The target was putative internal virion protein A from Wuhanvirus, possibly a single domain of it: MTMQIQKVDKGFSFSDFRLSKWDKLEKRALGQPMVSPEELDAALDKNSACLVHDTLGYLAVGGVTPEGGIWFLTSHKVDKLTPAERLKMFMLLKRHLKAVKLKFKDTIQDFYNIVWILNYPHISLLKLLGAKFEYSLPIHSPKTGEVFYQFTIQNEHYTGDSECVNQQR

The starting design was an 81-residue minibinder: MSKDSFIYFPGVSEEGNLAIIRILENLDENKDYKSFKENVEKAAKEGDDDMARHLLDIAADFGDEDGKEELEKIRKEFPQY

In silico complex, binder last:
Amino acid sequence: MTMQIQKVDKGFSFSDFRLSKWDKLEKRALGQPMVSPEELDAALDKNSACLVHDTLGYLAVGGVTPEGGIWFLTSHKVDKLTPAERLKMFMLLKRHLKAVKLKFKDTIQDFYNIVWILNYPHISLLKLLGAKFEYSLPIHSPKTGEVFYQFTIQNEHYTGDSECVNQQR
Amino acid sequence: MSKDSFIYFPGVSEEGNLAIIRILENLDENKDYKSFKENVEKAAKEGDDDMARHLLDIAADFGDEDGKEELEKIRKEFPQY
Repeated sequence: MTMQIQKVDKGFSFSDFRLSKWDKLEKRALGQPMVSPEELDAALDKNSACLVHDTLGYLAVGGVTPEGGIWFLTSHKVDKLTPAERLKMFMLLKRHLKAVKLKFKDTIQDFYNIVWILNYPHISLLKLLGAKFEYSLPIHSPKTGEVFYQFTIQNEHYTGDSECVNQQR
Repeated sequence: MSKDSFIYFPGVSEEGNLAIIRILENLDENKDYKSFKENVEKAAKEGDDDMARHLLDIAADFGDEDGKEELEKIRKEFPQY
């Protein structure tokens, strides 16, 4: 075994986590203010998980909000992974995403977020995970003017409280 | 897939990169070593040496104890790689 998904309460902290090249560039493209590792740690919750490599340590961290906002950050250590290791990472993420879909089948119909249009590795990974992109409706950072795509990932397991009010399909 | 993608196997087309991902997902999920070998044979017959080499090299890490033995047998059938 070389990597696995873990709950963040098993010791993950942003003080031990530096962003990959592309995710760091995306943060700059957003223009968001600097926040401390302690403030970032405070945002982690029971729906947060991390990906841990046996020798490299934390490769990624992500989570989901109650509304379906899905977020995912990769470590600079991912820059060191071979294509084969990245394939294993993708398959683990796909399996975890299925578990998340099942966990929220009653409440989350679609997962969503934005991605920087130049974050090519992240965009390609999202496509492999089943994301659909709204290319005709880009979002601009008010601080930098940089352009982001909106994306959704359908929860095909969704069975929420839809007493089917006019759910003629 | 391009060289800027999260997963990129050099020396194969964009379609080839997607095929590698799908073939190895299927191998991992279904343990279908016969289908995997057929894909290596196809790549070899088409002269797509990079495709065949990628498939054989990556699959070596996918098997459990029995799967690694089966993949070793398959690899020996393609000594050119």

The site was mostly helical. One stretch of the target presented hydrophobic A84, L87, F90 and M91 among the basic R86, K88, K94 and R95, with Y120, P121, S124, L125 and L128 nearby. The binder met it with an N-terminal loop carrying F6, I7 and F9, and with its first and third helices. All structures and effects described here are computed predictions, plausible but untested by experiment.

The mutation F6I was predicted to weaken binding. In the binder's loop, F6 had lain against the target's V78, R86, M89, P121 and L125. Isoleucine kept the backbone hydrogen bonds to R86 and S124 but no longer packed against V78 or R86, suggesting that a shorter, branched side chain could not fill this pocket. The starting design was kept.

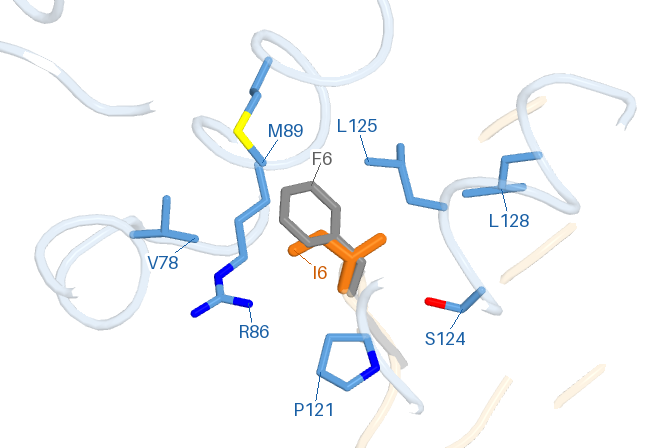
F6I near the target's V78, R86, M89, P121 and L125, with the old side chain gray, the new one orange and target residues blue. In every panel, a dashed line is a polar contact in that particular model; the description keeps to bonds found in a majority of the models.

Against the starting design, D61V was predicted to give a better binder. The aspartate in helix 3 had only grazed the target's K88, whereas valine packed against A84, E85 and K88 and made a backbone hydrogen bond to K88. The binder's D64 also gained a salt bridge to K88, and F9 and I58 added packing, though M1 and I21 lost some. Replacing a charge near the target's acidic E85 with a compact hydrophobic group probably let the helix sit more snugly. This variant became the best design so far.

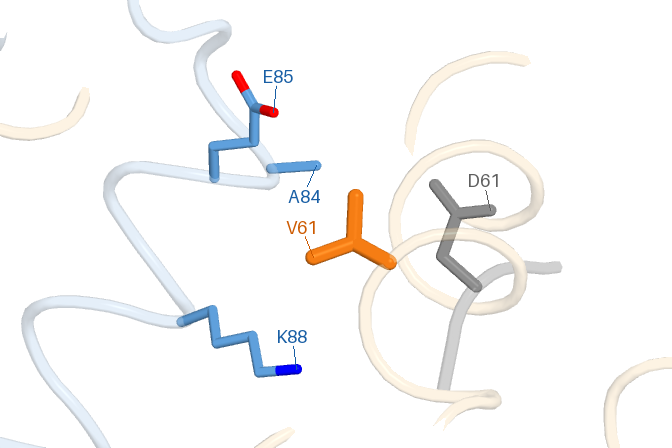
D61V beside the target's A84, E85 and K88.

Given F6Y, I7L and E25M together, the binder was predicted to bind worse. In the loop, tyrosine hydrogen-bonded to the backbone of the target's R86 but lost V78, while L7 kept the isoleucine's partners and added L128. In helix 1, M25 still touched M91 but could not form the salt bridge to K94. No single mutation could be blamed, and none was kept.

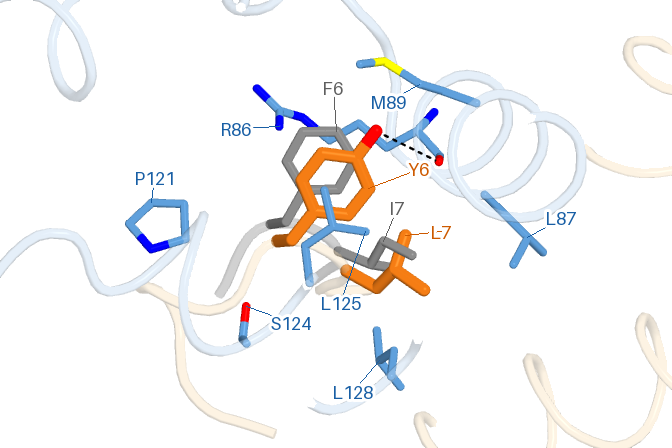
F6Y and I7L among the target's R86, L87, M89, P121, L125 and L128.

The combination L24W, D57E and F62E weakened predicted binding. W24 in helix 1 reached beyond the target's L87 to K88 and M91, while position 57 stayed marginal. In helix 3, E62 traded the phenylalanine's packing on K88 and M91 for a salt bridge to K88, and the binder's D64 lost its own bridge to that lysine. The new ion pair may have been poor compensation for an aromatic ring on a hydrophobic surface. The variant was dropped.

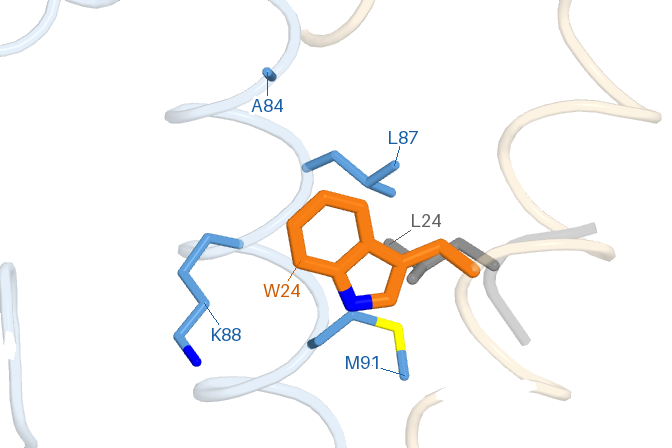
L24W facing the target's A84, L87, K88 and M91.

Compared with the best design so far, D4E, F6Y and F9I were predicted to make a much poorer binder. All lay in the loop. Residue 4 moved from the target's Y120 to W22, and Y6 hydrogen-bonded to T74 and H122 while losing V78, R86 and the backbone bonds to R86 and S124. I9 kept L87 but lost P83 and A84. Together the mutations appeared to unseat the loop, and they were discarded.

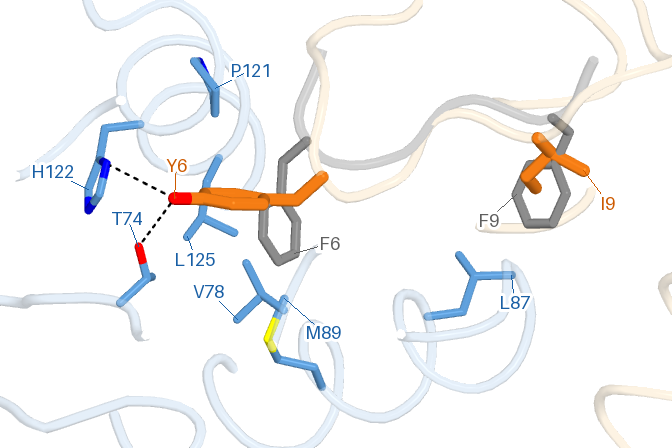
F6Y and F9I with the target's T74, V78, L87, M89, P121 and H122.

With I20L, L24G and D28Y, all in helix 1, the binder was predicted to bind better. Position 20 remained at the fringe of the target's L87, and glycine gave up most of L24's contact with it. Y28 replaced the aspartate's salt bridge to R95 with a hydrogen bond and packed on K88 as well as M91. The binder's E29 now reached M91 and paired with K94, and F62 gained L87. Tyrosine suits such a mixed surface, offering a ring to nonpolar atoms and a hydroxyl to arginine, and glycine may have made room, though neither was tried alone. All three mutations were carried forward in the new best design so far.

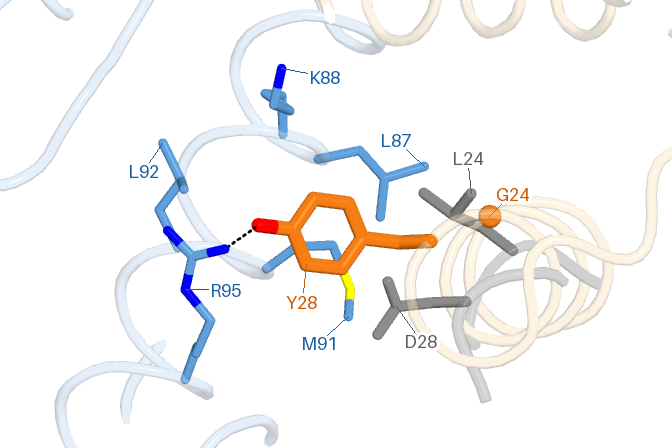
D28Y and L24G opposite the target's L87, K88, M91, L92 and R95.

D4L left predicted binding essentially unchanged. Leucine rested on the target's Y120 just as aspartate had, so this loop contact seemed to need neither a charge nor extra hydrophobicity. D4 stayed.

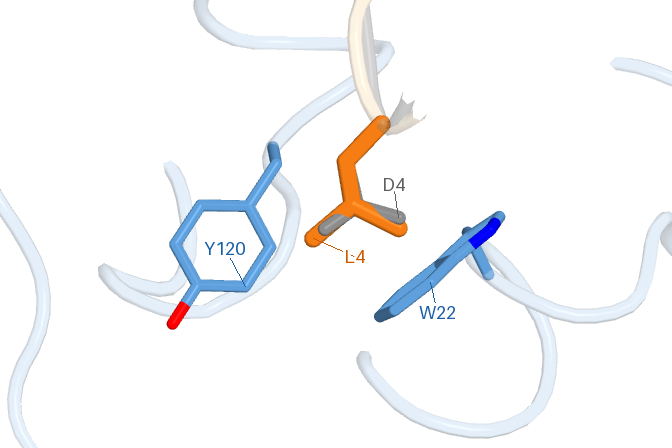
D4L near the target's W22 and Y120.

Relative to the best design so far, D57Y was predicted to yield a comparable binder. Tyrosine, like aspartate, only brushed the target's A84, and the binder's F9 lost its contact there. The larger ring apparently found nothing to cover from this part of helix 3, and it was not adopted.

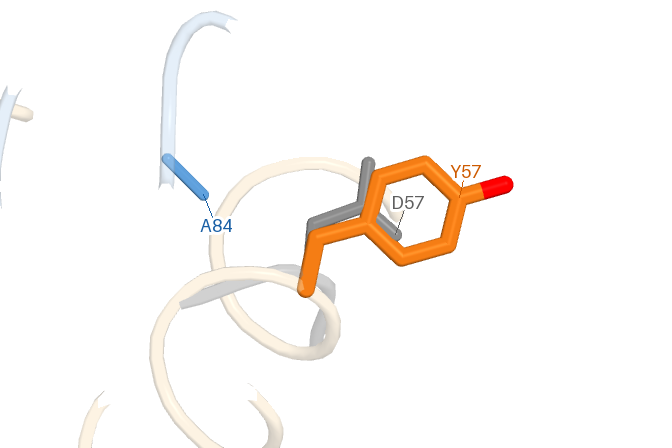
D57Y next to the target's A84.

Given V61I, the binder was expected to bind no differently. Isoleucine met the same target residues, A84, E85 and K88, and the binder's E65 picked up a contact with K88. Either branched hydrophobic side chain seemed sufficient, so valine remained.

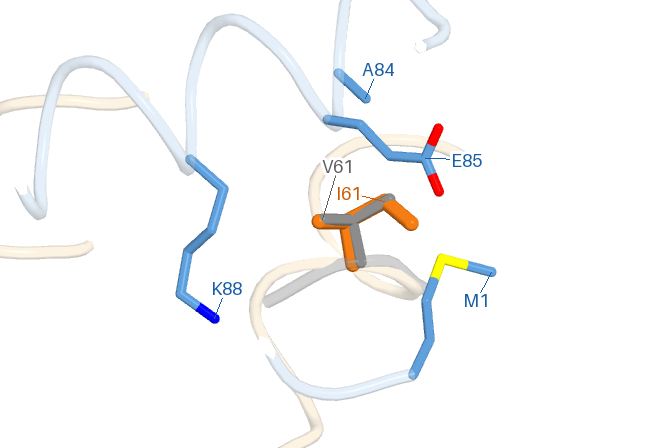
V61I with the target's M1, A84, E85 and K88.

Together, I7Y, E25R and Y28R were predicted to weaken binding greatly. No reliable pose emerged, so the new contacts were unknown. The binder's I7 had nestled against the target's R86, L87 and F90, where tyrosine might have been too bulky. The arginines replaced the partners of K94 and R95 with like charges, which could have added repulsion. The variant was set aside.

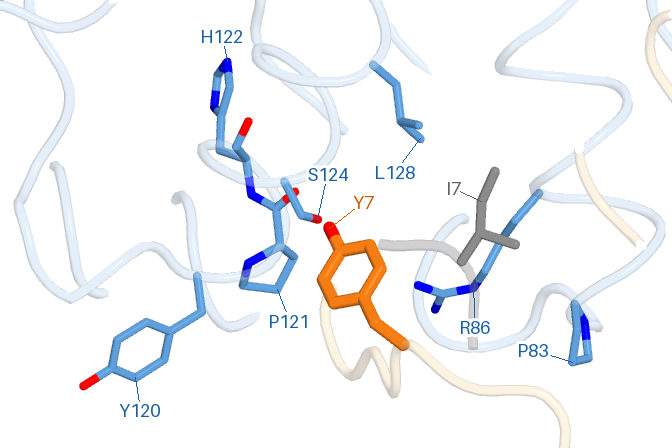
I7Y near the target's P83, R86, P121, S124 and L128, with the variant laid onto the earlier design's pose.

Against the best design so far, E25K was predicted to leave the binder about as good. Lysine lost the salt bridge to the target's K94 but still packed on F90 and M91. That bridge therefore seemed dispensable, perhaps because the binder's E29 also paired with K94. E25 was retained.

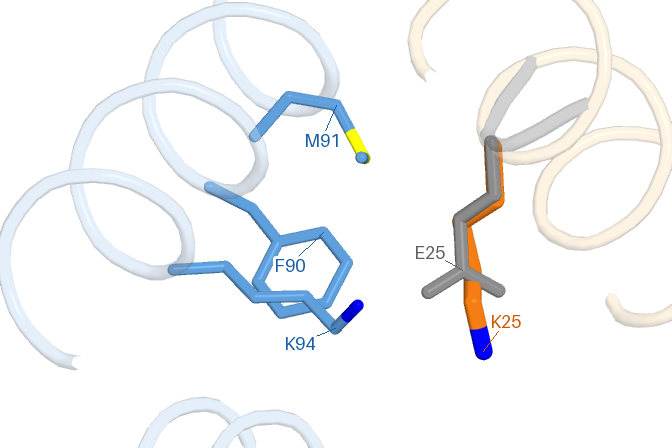
E25K beside the target's F90, M91 and K94.

Carrying L18E, the binder was expected to bind much as before. Neither side chain at this helix 1 position made lasting contact with the target, which fitted the neutral result, although the binder's F9 slipped off the target's L87. The mutation was not kept.

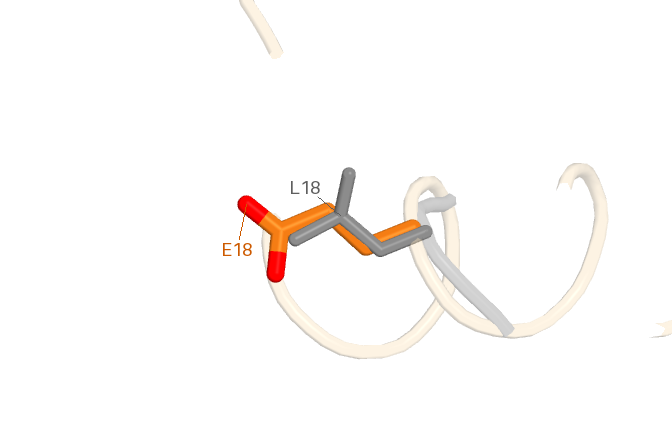
L18E, with no target residue close enough to be drawn.

F9L, L20K and D64S sharply weakened predicted binding, and the complex could not be modelled with confidence. The mutations shrank the loop side chain covering the target's P83, A84 and L87, put a charge near L87, and removed a salt bridge to K88. Their separate costs could not be told apart, and all were rejected.

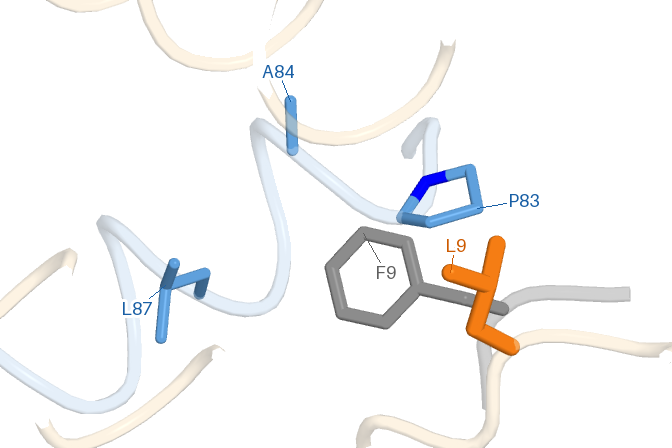
F9L by the target's P83, A84 and L87.

Set against the best design so far, M1L, D64N and E65D were predicted to give a similar binder. The binder's first residue, already marginal, lost its slight touch on the target's L128. N64 gave up the salt bridge to K88 and only skimmed the target's M1 and T2, but D65 took over the bridge. An acid at either position may thus have served that lysine. The best design so far stood.

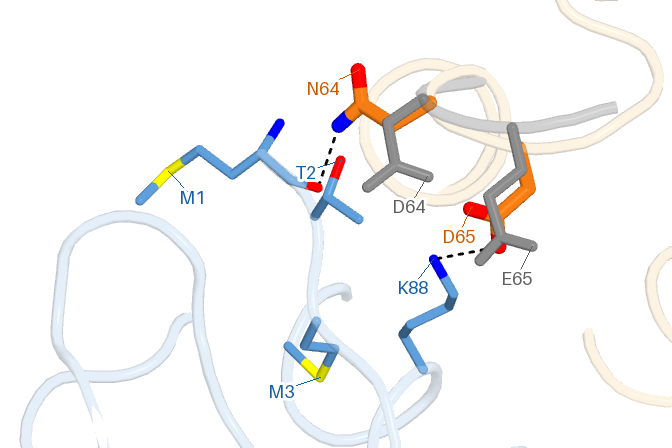
D64N and E65D near the target's M1, T2, M3 and K88.

With I7N, G24W and D64E, the binder was predicted to bind far worse. It adopted a different pose, in which N7 had left the target's R86, L87 and F90 and barely reached S124. W24 lay on M91, and E64 had no stable partner. A polar residue in the loop's hydrophobic seat and added bulk in helix 1 could each have displaced the binder. The variant was abandoned.

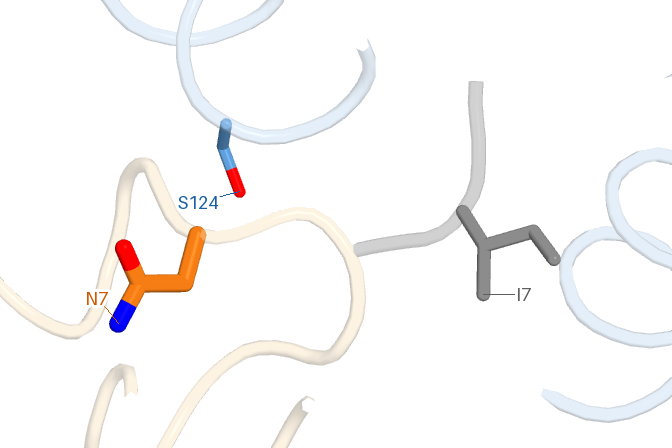
I7N near the target's S124, with the old binder laid onto the new pose.

D57P, I58Q and F62V were predicted to weaken binding severely, and no dependable pose was found. Proline could have disrupted helix 3, glutamine put a polar group where I58 had covered the target's A84 and L87, and valine probably lacked F62's reach across L87, K88 and M91. These mutations were not carried forward.

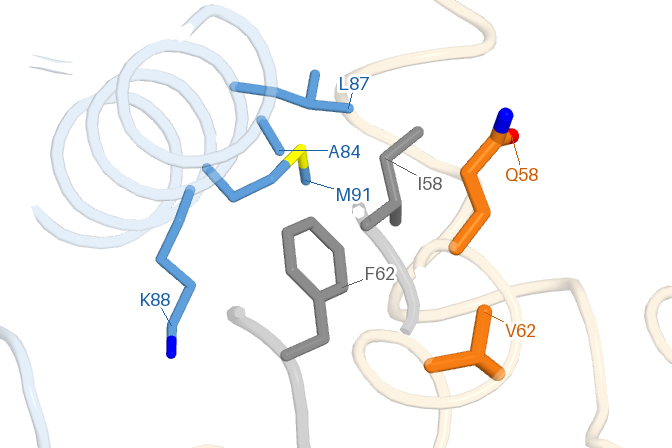
F62V and I58Q against the target's A84, L87, K88 and M91, with the variant laid onto the earlier design's pose.

The best design overall carried I20L, L24G, D28Y and D61V, and was predicted to bind far better than the starting design, with a confidently modelled interface: MSKDSFIYFPGVSEEGNLALIRIGENLYENKDYKSFKENVEKAAKEGDDDMARHLLDIAAVFGDEDGKEELEKIRKEFPQY

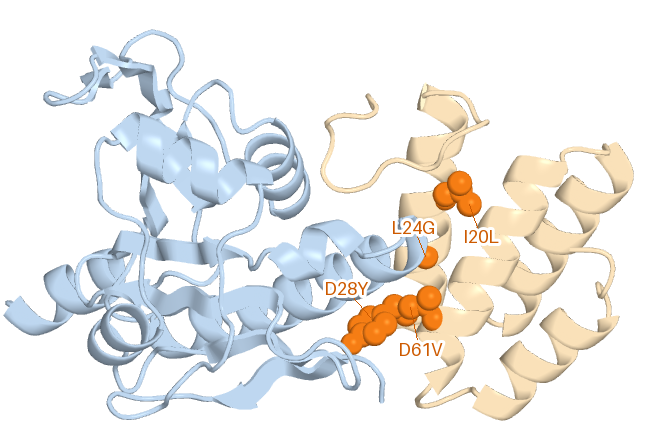
The whole final complex, with the target pale blue, the binder pale orange and side chains that differ from the start as orange spheres.

The predictions favored hydrophobic coverage of the target's A84, L87, F90 and M91, bordered by polar partners for its basic residues. In the binder's loop, that meant phenylalanine at 6, with its backbone bonded to the target's R86 and S124, supported by I7 and F9. In helix 3, it meant I58, F62 and a branched hydrophobic residue at 61, with an acid at 64 or 65 for the target's K88. In helix 1, Y28 accompanied by G24 and L20 was favored, with I21 and the side chain at 25 supplying packing and E29 meeting the target's K94. Binder positions 4, 18 and 57 tolerated the single substitutions tried but gained nothing from them. The predictions argued against isoleucine at 6 and, with the caveat that these came only in combinations, against tyrosine at 6, smaller side chains at 9 or 62, polar ones at 7, 58 or 62, tryptophan at 24, arginine at 28 and proline within helix 3.